# Nanobody mutations against a PqqD family protein

The target is a PqqD family protein from Eubacteriales.

Target sequence: MDDRIHFRRNPDYIYREVAGEAVLVPTGKEAETFFGIASLNATGAFLWKALEKERSFRELQEMFAREYELEEAQSFQDVTEFLETALSRNLVLRC

Starting nanobody, numbered sequentially rather than by an antibody scheme: DVQLVESGGGLVQPGGSLRLSCAASESIADIELMAWYRQGPGEQRELVAVIFDNGSANYADSVKGRFTISRDNAKNMVYLLMSNLRPEDTAVYYCNRTRRDPWGQGTQVTVSS

Predicted complex (target, then binder):
Amino acid sequence: MDDRIHFRRNPDYIYREVAGEAVLVPTGKEAETFFGIASLNATGAFLWKALEKERSFRELQEMFAREYELEEAQSFQDVTEFLETALSRNLVLRC
Amino acid sequence: DVQLVESGGGLVQPGGSLRLSCAASESIADIELMAWYRQGPGEQRELVAVIFDNGSANYADSVKGRFTISRDNAKNMVYLLMSNLRPEDTAVYYCNRTRRDPWGQGTQVTVSS
Repeated sequence: MDDRIHFRRNPDYIYREVAGEAVLVPTGKEAETFFGIASLNATGAFLWKALEKERSFRELQEMFAREYELEEAQSFQDVTEFLETALSRNLVLRC
Repeated sequence: DVQLVESGGGLVQPGGSLRLSCAASESIADIELMAWYRQGPGEQRELVAVIFDNGSANYADSVKGRFTISRDNAKNMVYLLMSNLRPEDTAVYYCNRTRRDPWGQGTQVTVSS
């Protein structure tokens, strides 16, 4: 229905893989953030990489469901939980 | 913890409408998103609708086009307007953030003739 809100990465976080673990390292103003380095599990890393381009909620949901072969209800819940956390920690921005 | 109290459920005929309300104990103006969930008999709780702080909303496919989530930050209320109700919408409805605790008591919606 309402796909007008879009999401993008905060450009002040750098994606790194350290010993096989995905992390987001704050730079610039974000280096002073309360949360510091953020660890991503595999699904979080996938969604972060998908946000290389600005994407709507529905685009993220569809990409996630296809990648992990999930039912629509599960992908809706999982993407919502990712976005709530990522927005609250300023890792992802609305646009 | 934000306390959330659901109300507005009831018995309704197929095709009917209900408006559910969710009263929050604290300001919701700074909460990035609010959500409605439901749990039918013998089922897991499922996410039904979300609303972001700018008013944008997203819905489960099963309710898209029939349900409308809204929020009133001044009253600390979240609403779910349900239209064209079907028996499969029968469930206890809960509002929450996407985090698991605390859940309220929920409000029962029963769609039956």

All structures here are models, so every effect on binding is a prediction, not a measurement.

## CDR contacts with the target's helices

Problem: The binder's L33, in CDR1, rests against target T80 and E84. What does L33R do?

Solution: Predicted binding is weaker, and the variant has no reliable pose. Although arginine could in principle pair with E84, the site probably prefers leucine's compact, nonpolar shape. The starting design remains the parent sequence.

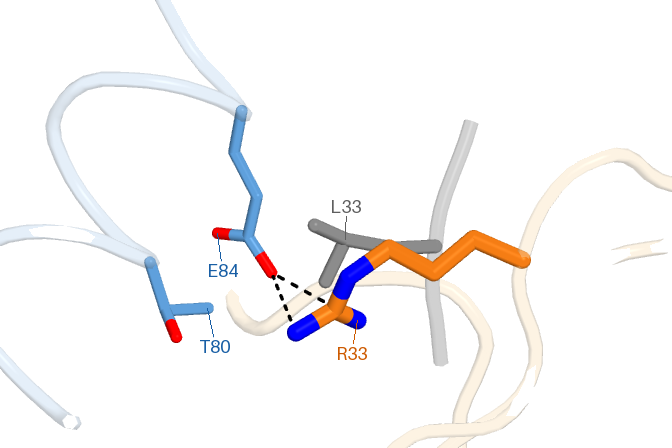
L33R beside target T80 and E84, with the old side chain in gray, the new one in orange and target residues in blue. Only one of the repeated predictions is pictured each time, with dashes for its possible hydrogen bonds; the text follows the consensus of the predictions, so the two can differ.

Problem: In CDR2, N58 lies against target F57 and F76. How does N58V fare?

Solution: The modelled interaction gets much stronger, even though binder E32 loses a salt bridge to target R94. Valine touches the same two rings, which likely favor a hydrocarbon neighbor over a polar amide. This variant becomes the parent sequence.

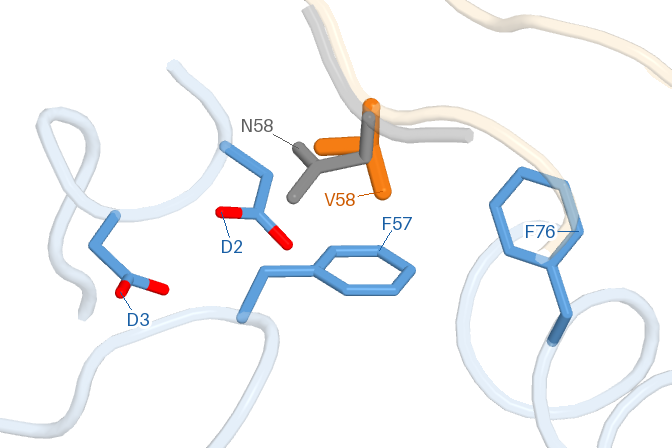
N58V with target D2, D3, F57 and F76.

Problem: R99, in CDR3, forms a salt bridge with target E81. What follows from R99S?

Solution: The variant is predicted to bind far worse, and R99 stays. No dependable pose emerges, but serine may simply be too short to maintain contact with E81.

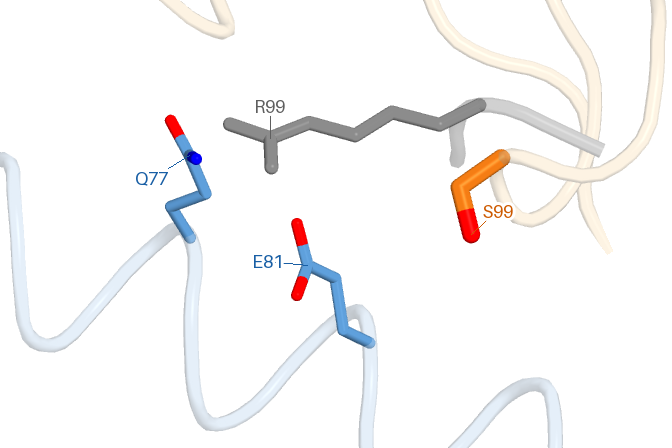
R99S overlaid on the parent's pose, near target Q77 and E81.

Problem: CDR1's E32 touches target L87 and S88, while CDR3's T98 touches target E84. What is the effect of E32K/T98S?

Solution: The pair is computed to be favorable and joins N58V in the parent sequence. K32 contacts only L87, and S98 touches both E81 and E84. A more positive binder may suit this acidic helix, but neither mutation can be credited separately.

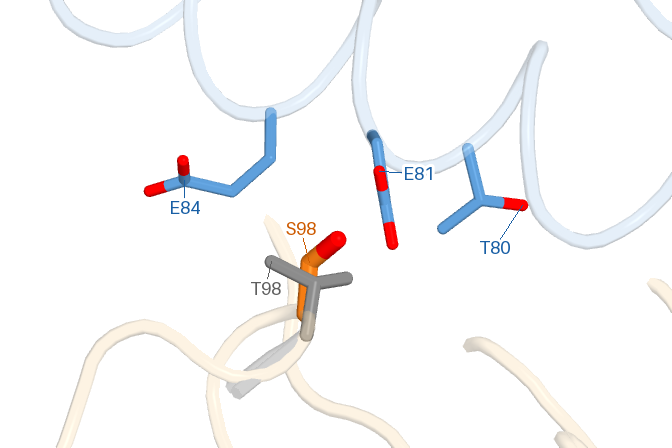
T98S with target T80, E81 and E84.

Problem: Y59, in CDR2, only grazes target M1, R58, E72 and F76. Does Y59W change anything?

Solution: Predicted binding is about the same, so Y59 is kept. Tryptophan settles against M1, but contact with the end of the chain, often a flexible region, may be worth little.

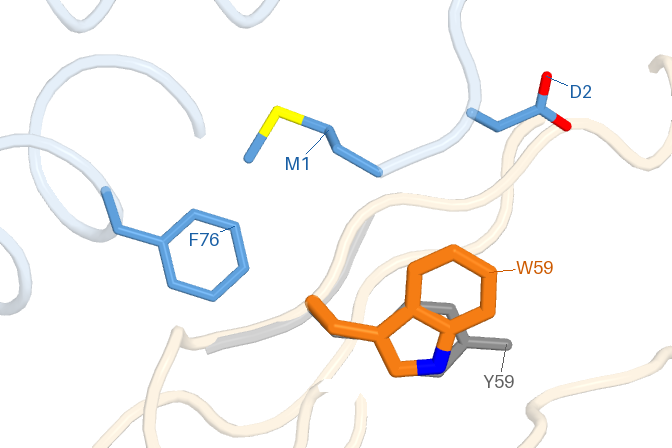
Y59W near target M1, D2 and F76.

Problem: The binder's S98 sits against target E81 and E84. How does S98D compare?

Solution: It is expected to reduce affinity sharply and is dropped. Aspartate still touches E84, but now two negative charges are close together. Repulsion is the likely cause.

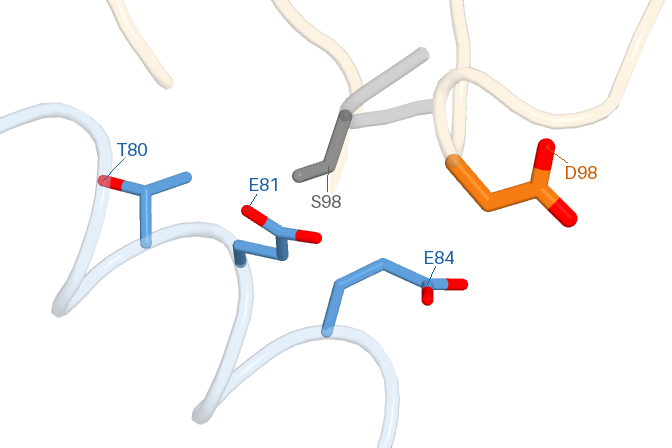
S98D beside target T80, E81 and E84.

## CDR2 and the target's aromatic patch

Problem: The binder's V58 contacts target F57 and F76. What happens with V58A?

Solution: The modelled interaction gets weaker, and valine is retained. Alanine touches both rings and also target M1, but a lone methyl group probably fills the space less well.

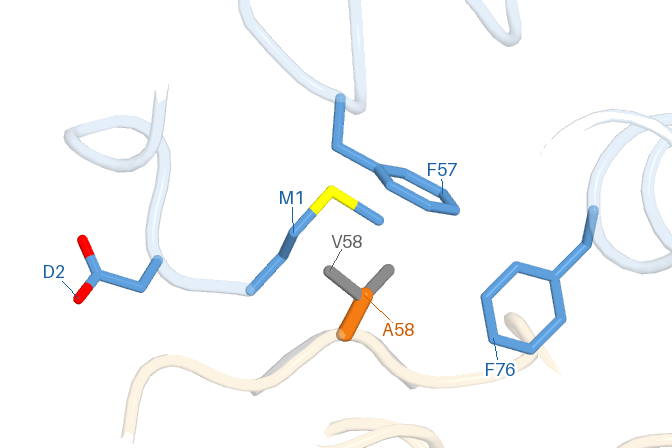
V58A with target M1, D2, F57 and F76.

Problem: V50, in CDR2, nestles against target F76 and T80. What does V50W do?

Solution: The mutation is computed to be strongly unfavorable and is discarded. The pose shifts, with W50 leaving F76 to touch T80, L83 and E84 and hydrogen-bond to E84. Binder Y37 and L47 gain hydrogen bonds too, but K32, L33 and F52 lose their contacts with target L87, E84 and F57, respectively. The bulky ring seems to disrupt a fit that the new bonds cannot replace.

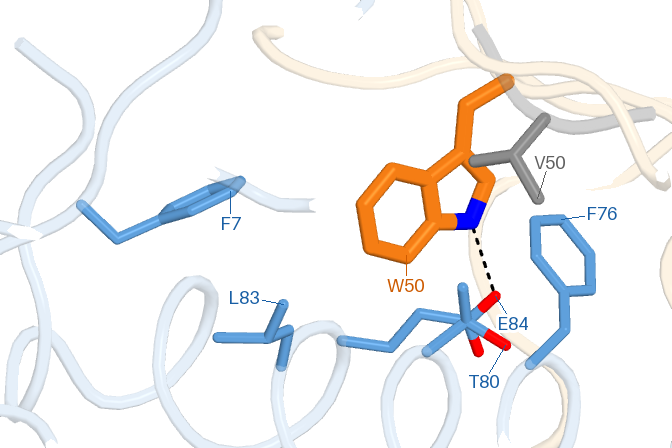
V50W among target F7, F76, T80, L83 and E84.

Problem: S56, also in CDR2, touches target I5. How does S56L fare?

Solution: Expected affinity hardly moves, and serine stays. Leucine keeps I5 and adds target R4, perhaps in a spot too exposed to reward extra nonpolar surface.

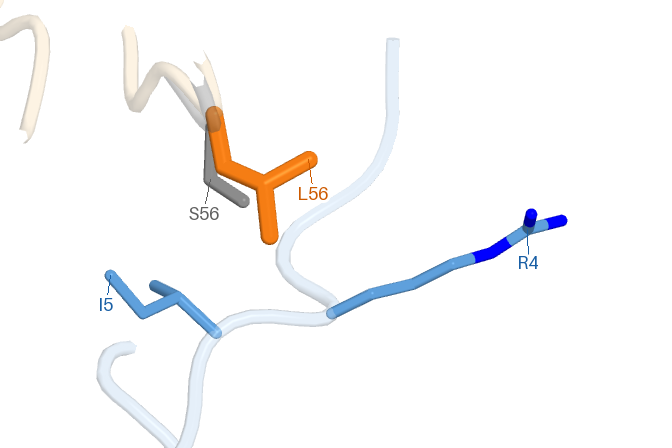
S56L with target R4 and I5.

Problem: In CDR2, N54 leans on target R94, and V58 on target F57 and F76. What comes of N54D/V58F?

Solution: This variant is predicted to bind worse and is set aside. D54 forms a salt bridge with R94, while F58 keeps both rings and reaches target D2, D3 and I5. Phenylalanine may crowd the site, though the two mutations' effects cannot be separated here.

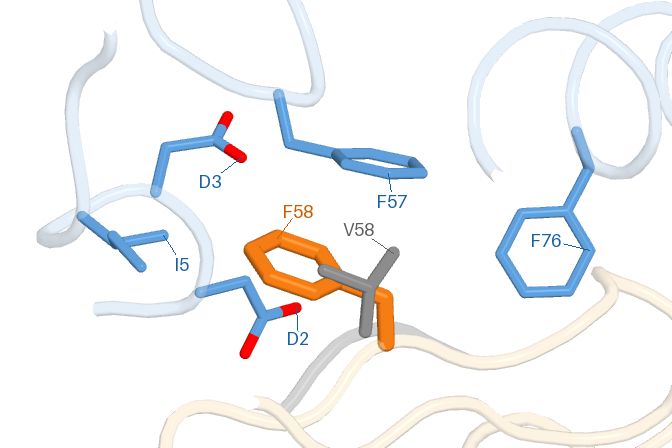
V58F with target D2, D3, I5, F57 and F76.

## CDR2 near the target's R94 and N-terminus

Problem: The binder's D53 makes a salt bridge with target R94. What is the result of D53N?

Solution: Predicted binding is much weaker, so D53 remains. Asparagine makes no lasting contact with the target. Because the two side chains are so close in size, the lost charge is the probable explanation.

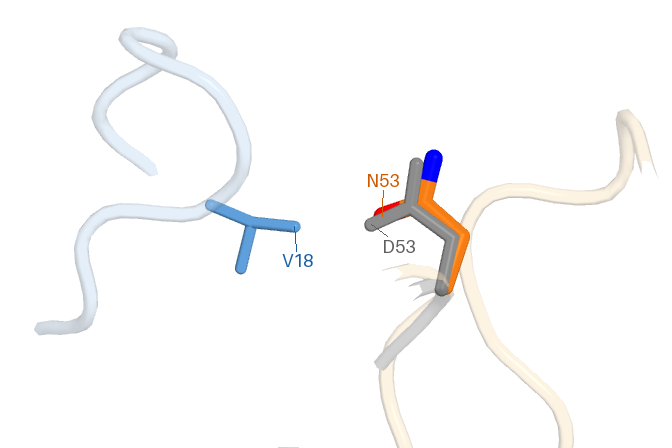
D53N near target V18, with the parent binder overlaid on the variant's pose.

Problem: The binder's A57 just brushes target D2. What about A57Q?

Solution: The mutation is computed to be neutral and is not adopted. Glutamine also scarcely reaches D2, suggesting that this side chain lies outside the working interface.

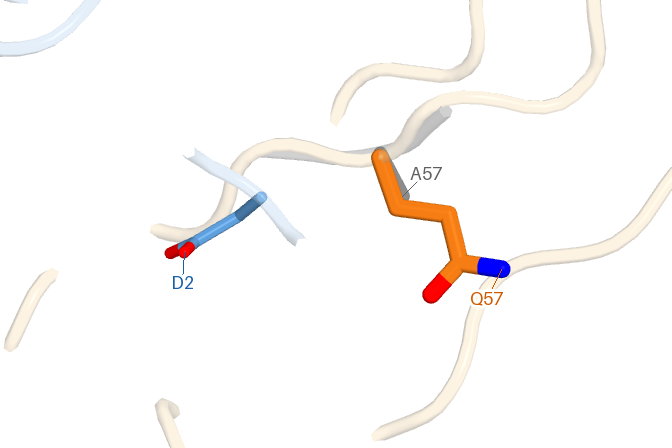
A57Q near target D2.

Problem: Binder N54 touches target R94, and binder S56 touches target I5. How does N54D/S56A compare?

Solution: The modelled interaction is essentially unchanged, as is the parent sequence. A56 still contacts I5, and D54 gains a salt bridge with R94 while D53 loses its own. One acidic partner apparently substitutes for the other.

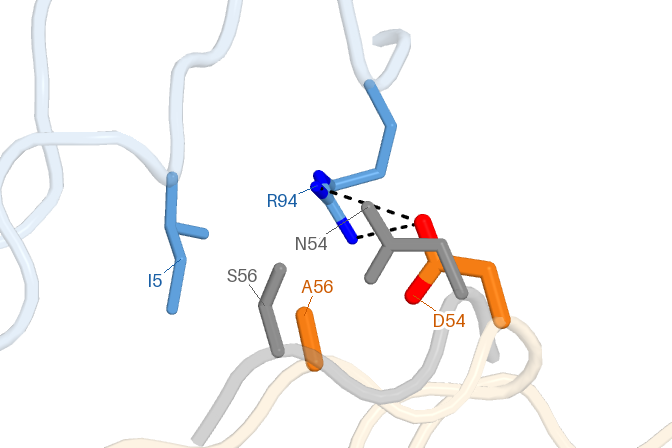
N54D/S56A with target I5 and R94.

## The binder's residues around target T80

Problem: Binder L33 contacts target T80 and E84, and binder V50 contacts target F76 and T80. What does L33Y/V50A do?

Solution: The pair is expected to reduce affinity greatly and is not kept. With no trustworthy pose, the cause is uncertain. Tyrosine could crowd the helix, alanine could leave a gap, or both.

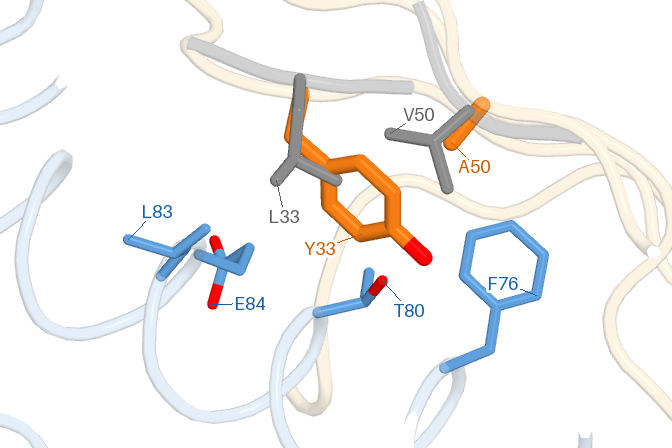
L33Y/V50A overlaid on the parent's pose, with target F76, T80, L83 and E84.

Problem: With binder L33 still against target T80 and E84, how does L33N fare?

Solution: Predicted binding is far weaker, and leucine stays. The pose is again unreliable. Asparagine is roughly leucine's size but polar, so this result, like L33R, points to a need for nonpolar contact.

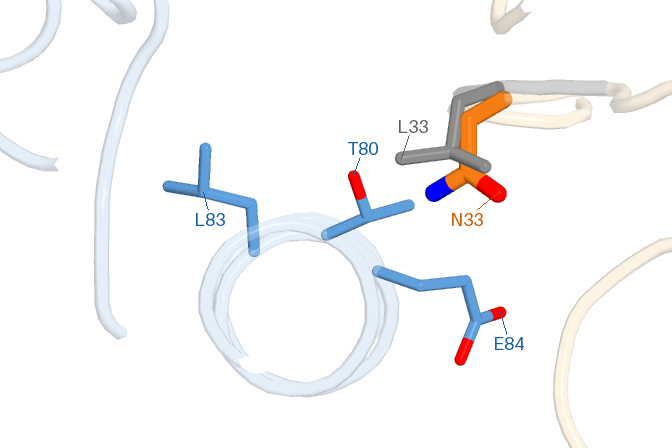
L33N overlaid on the parent's pose, with target T80, L83 and E84.

## Side chains along CDR2 and CDR3

Problem: The binder's N54 rests on target R94. What is the effect of N54A?

Solution: The variant is predicted to bind about as well as the parent sequence, which is retained. Alanine still touches R94, so the amide seems to add little.

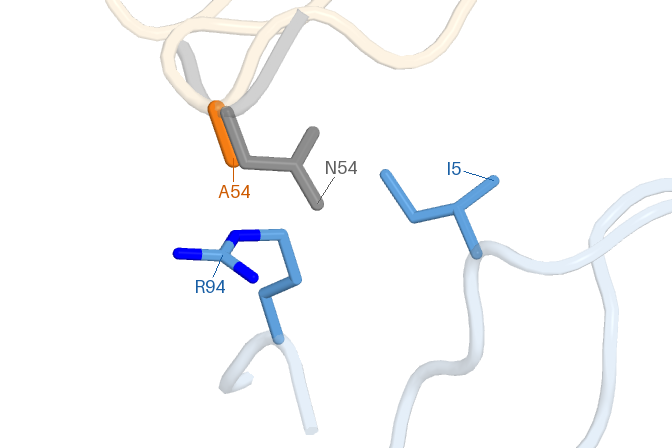
N54A with target I5 and R94.

Problem: In CDR2, F52 is surrounded by target I5, F7, F57 and L87, and S56 touches I5. What follows from F52A/S56T?

Solution: The modelled interaction gets much weaker, and both mutations are dropped. The binder takes a different pose, with A52 and T56 both on target F76. Since position 56 has accepted other side chains, losing the ring is the likelier cause, though F52A is not tested alone.

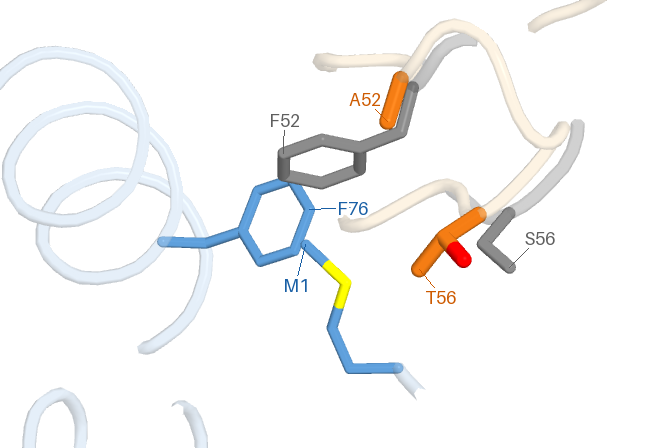
F52A/S56T near target M1 and F76, with the parent binder overlaid on the variant's pose.

Problem: Binder Y59 lightly touches target M1, R58, E72 and F76, and binder R99 forms a salt bridge with target E81. How does Y59W/R99L do?

Solution: Expected affinity stays roughly level, and the pair is not carried forward. W59 contacts M1, while L99 lies against target Q77 and E81 and makes a backbone hydrogen bond to E81. As Y59W alone is neutral, these contacts appear to make up for the salt bridge, which serine at 99 evidently cannot do.

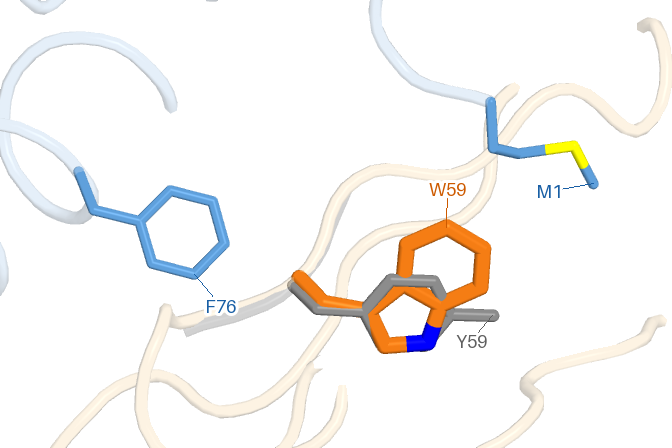
Y59W with target M1 and F76.

Problem: The binder's F52 contacts target I5, F7, F57 and L87. What happens with F52M?

Solution: The mutation is computed to be unfavorable, so F52 stays. Methionine keeps I5 and F7 and reaches target R94, but loses F57 and L87. A slim, flexible chain probably cannot span this pocket as a ring does.

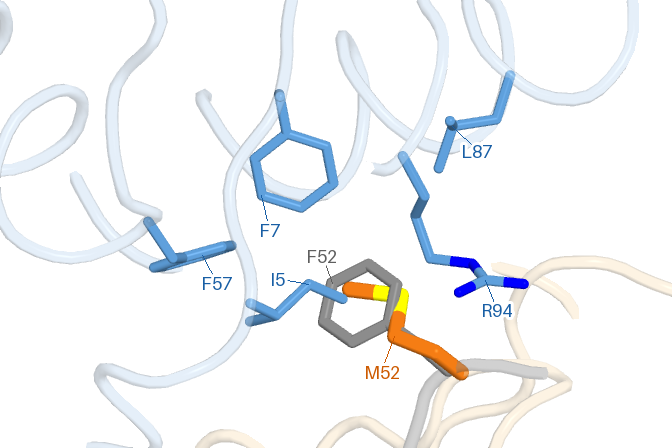
F52M among target I5, F7, F57, L87 and R94.

## What the target wants from a binder

The best design overall carries E32K/N58V/T98S. It has a confidently modelled interface and is predicted to bind far better than the starting nanobody.

Final sequence: DVQLVESGGGLVQPGGSLRLSCAASESIADIKLMAWYRQGPGEQRELVAVIFDNGSAVYADSVKGRFTISRDNAKNMVYLLMSNLRPEDTAVYYCNRSRRDPWGQGTQVTVSS

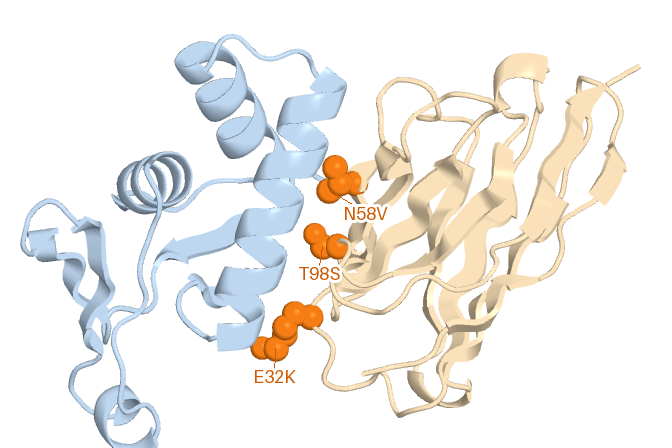
The whole final complex, with the target in pale blue, the binder in pale orange and side chains that differ from the start as orange spheres.

The predictions favor well-fitted nonpolar side chains at the center of the interface. Binder position 52 does best with phenylalanine against target I5, F7, F57 and L87. Valine suits 58, against target F57 and F76, and 50, against target F76 and T80. Leucine suits 33, against target T80 and E84. Framework L47 and A60 also cover F76, although neither is varied.

Around this center, the models favor an acidic partner for target R94, supplied by binder D53 or apparently by an aspartate at 54. Facing target E81 and E84, they favor a small neutral residue at binder 98 and a side chain with some reach at 99, either arginine or, seemingly, leucine. Binder R100 adds a salt bridge to E84 and a hydrogen bond to target S88. K32 and S98 are supported only as a pair.

Binder positions 54, 56, 57 and 59 accept substitutions with no predicted gain. The predictions argue against polar residues at 33, tryptophan at 50, shrinking 52 or 58, serine at 99, an acid at 98, and leaving target R94 without an opposite charge.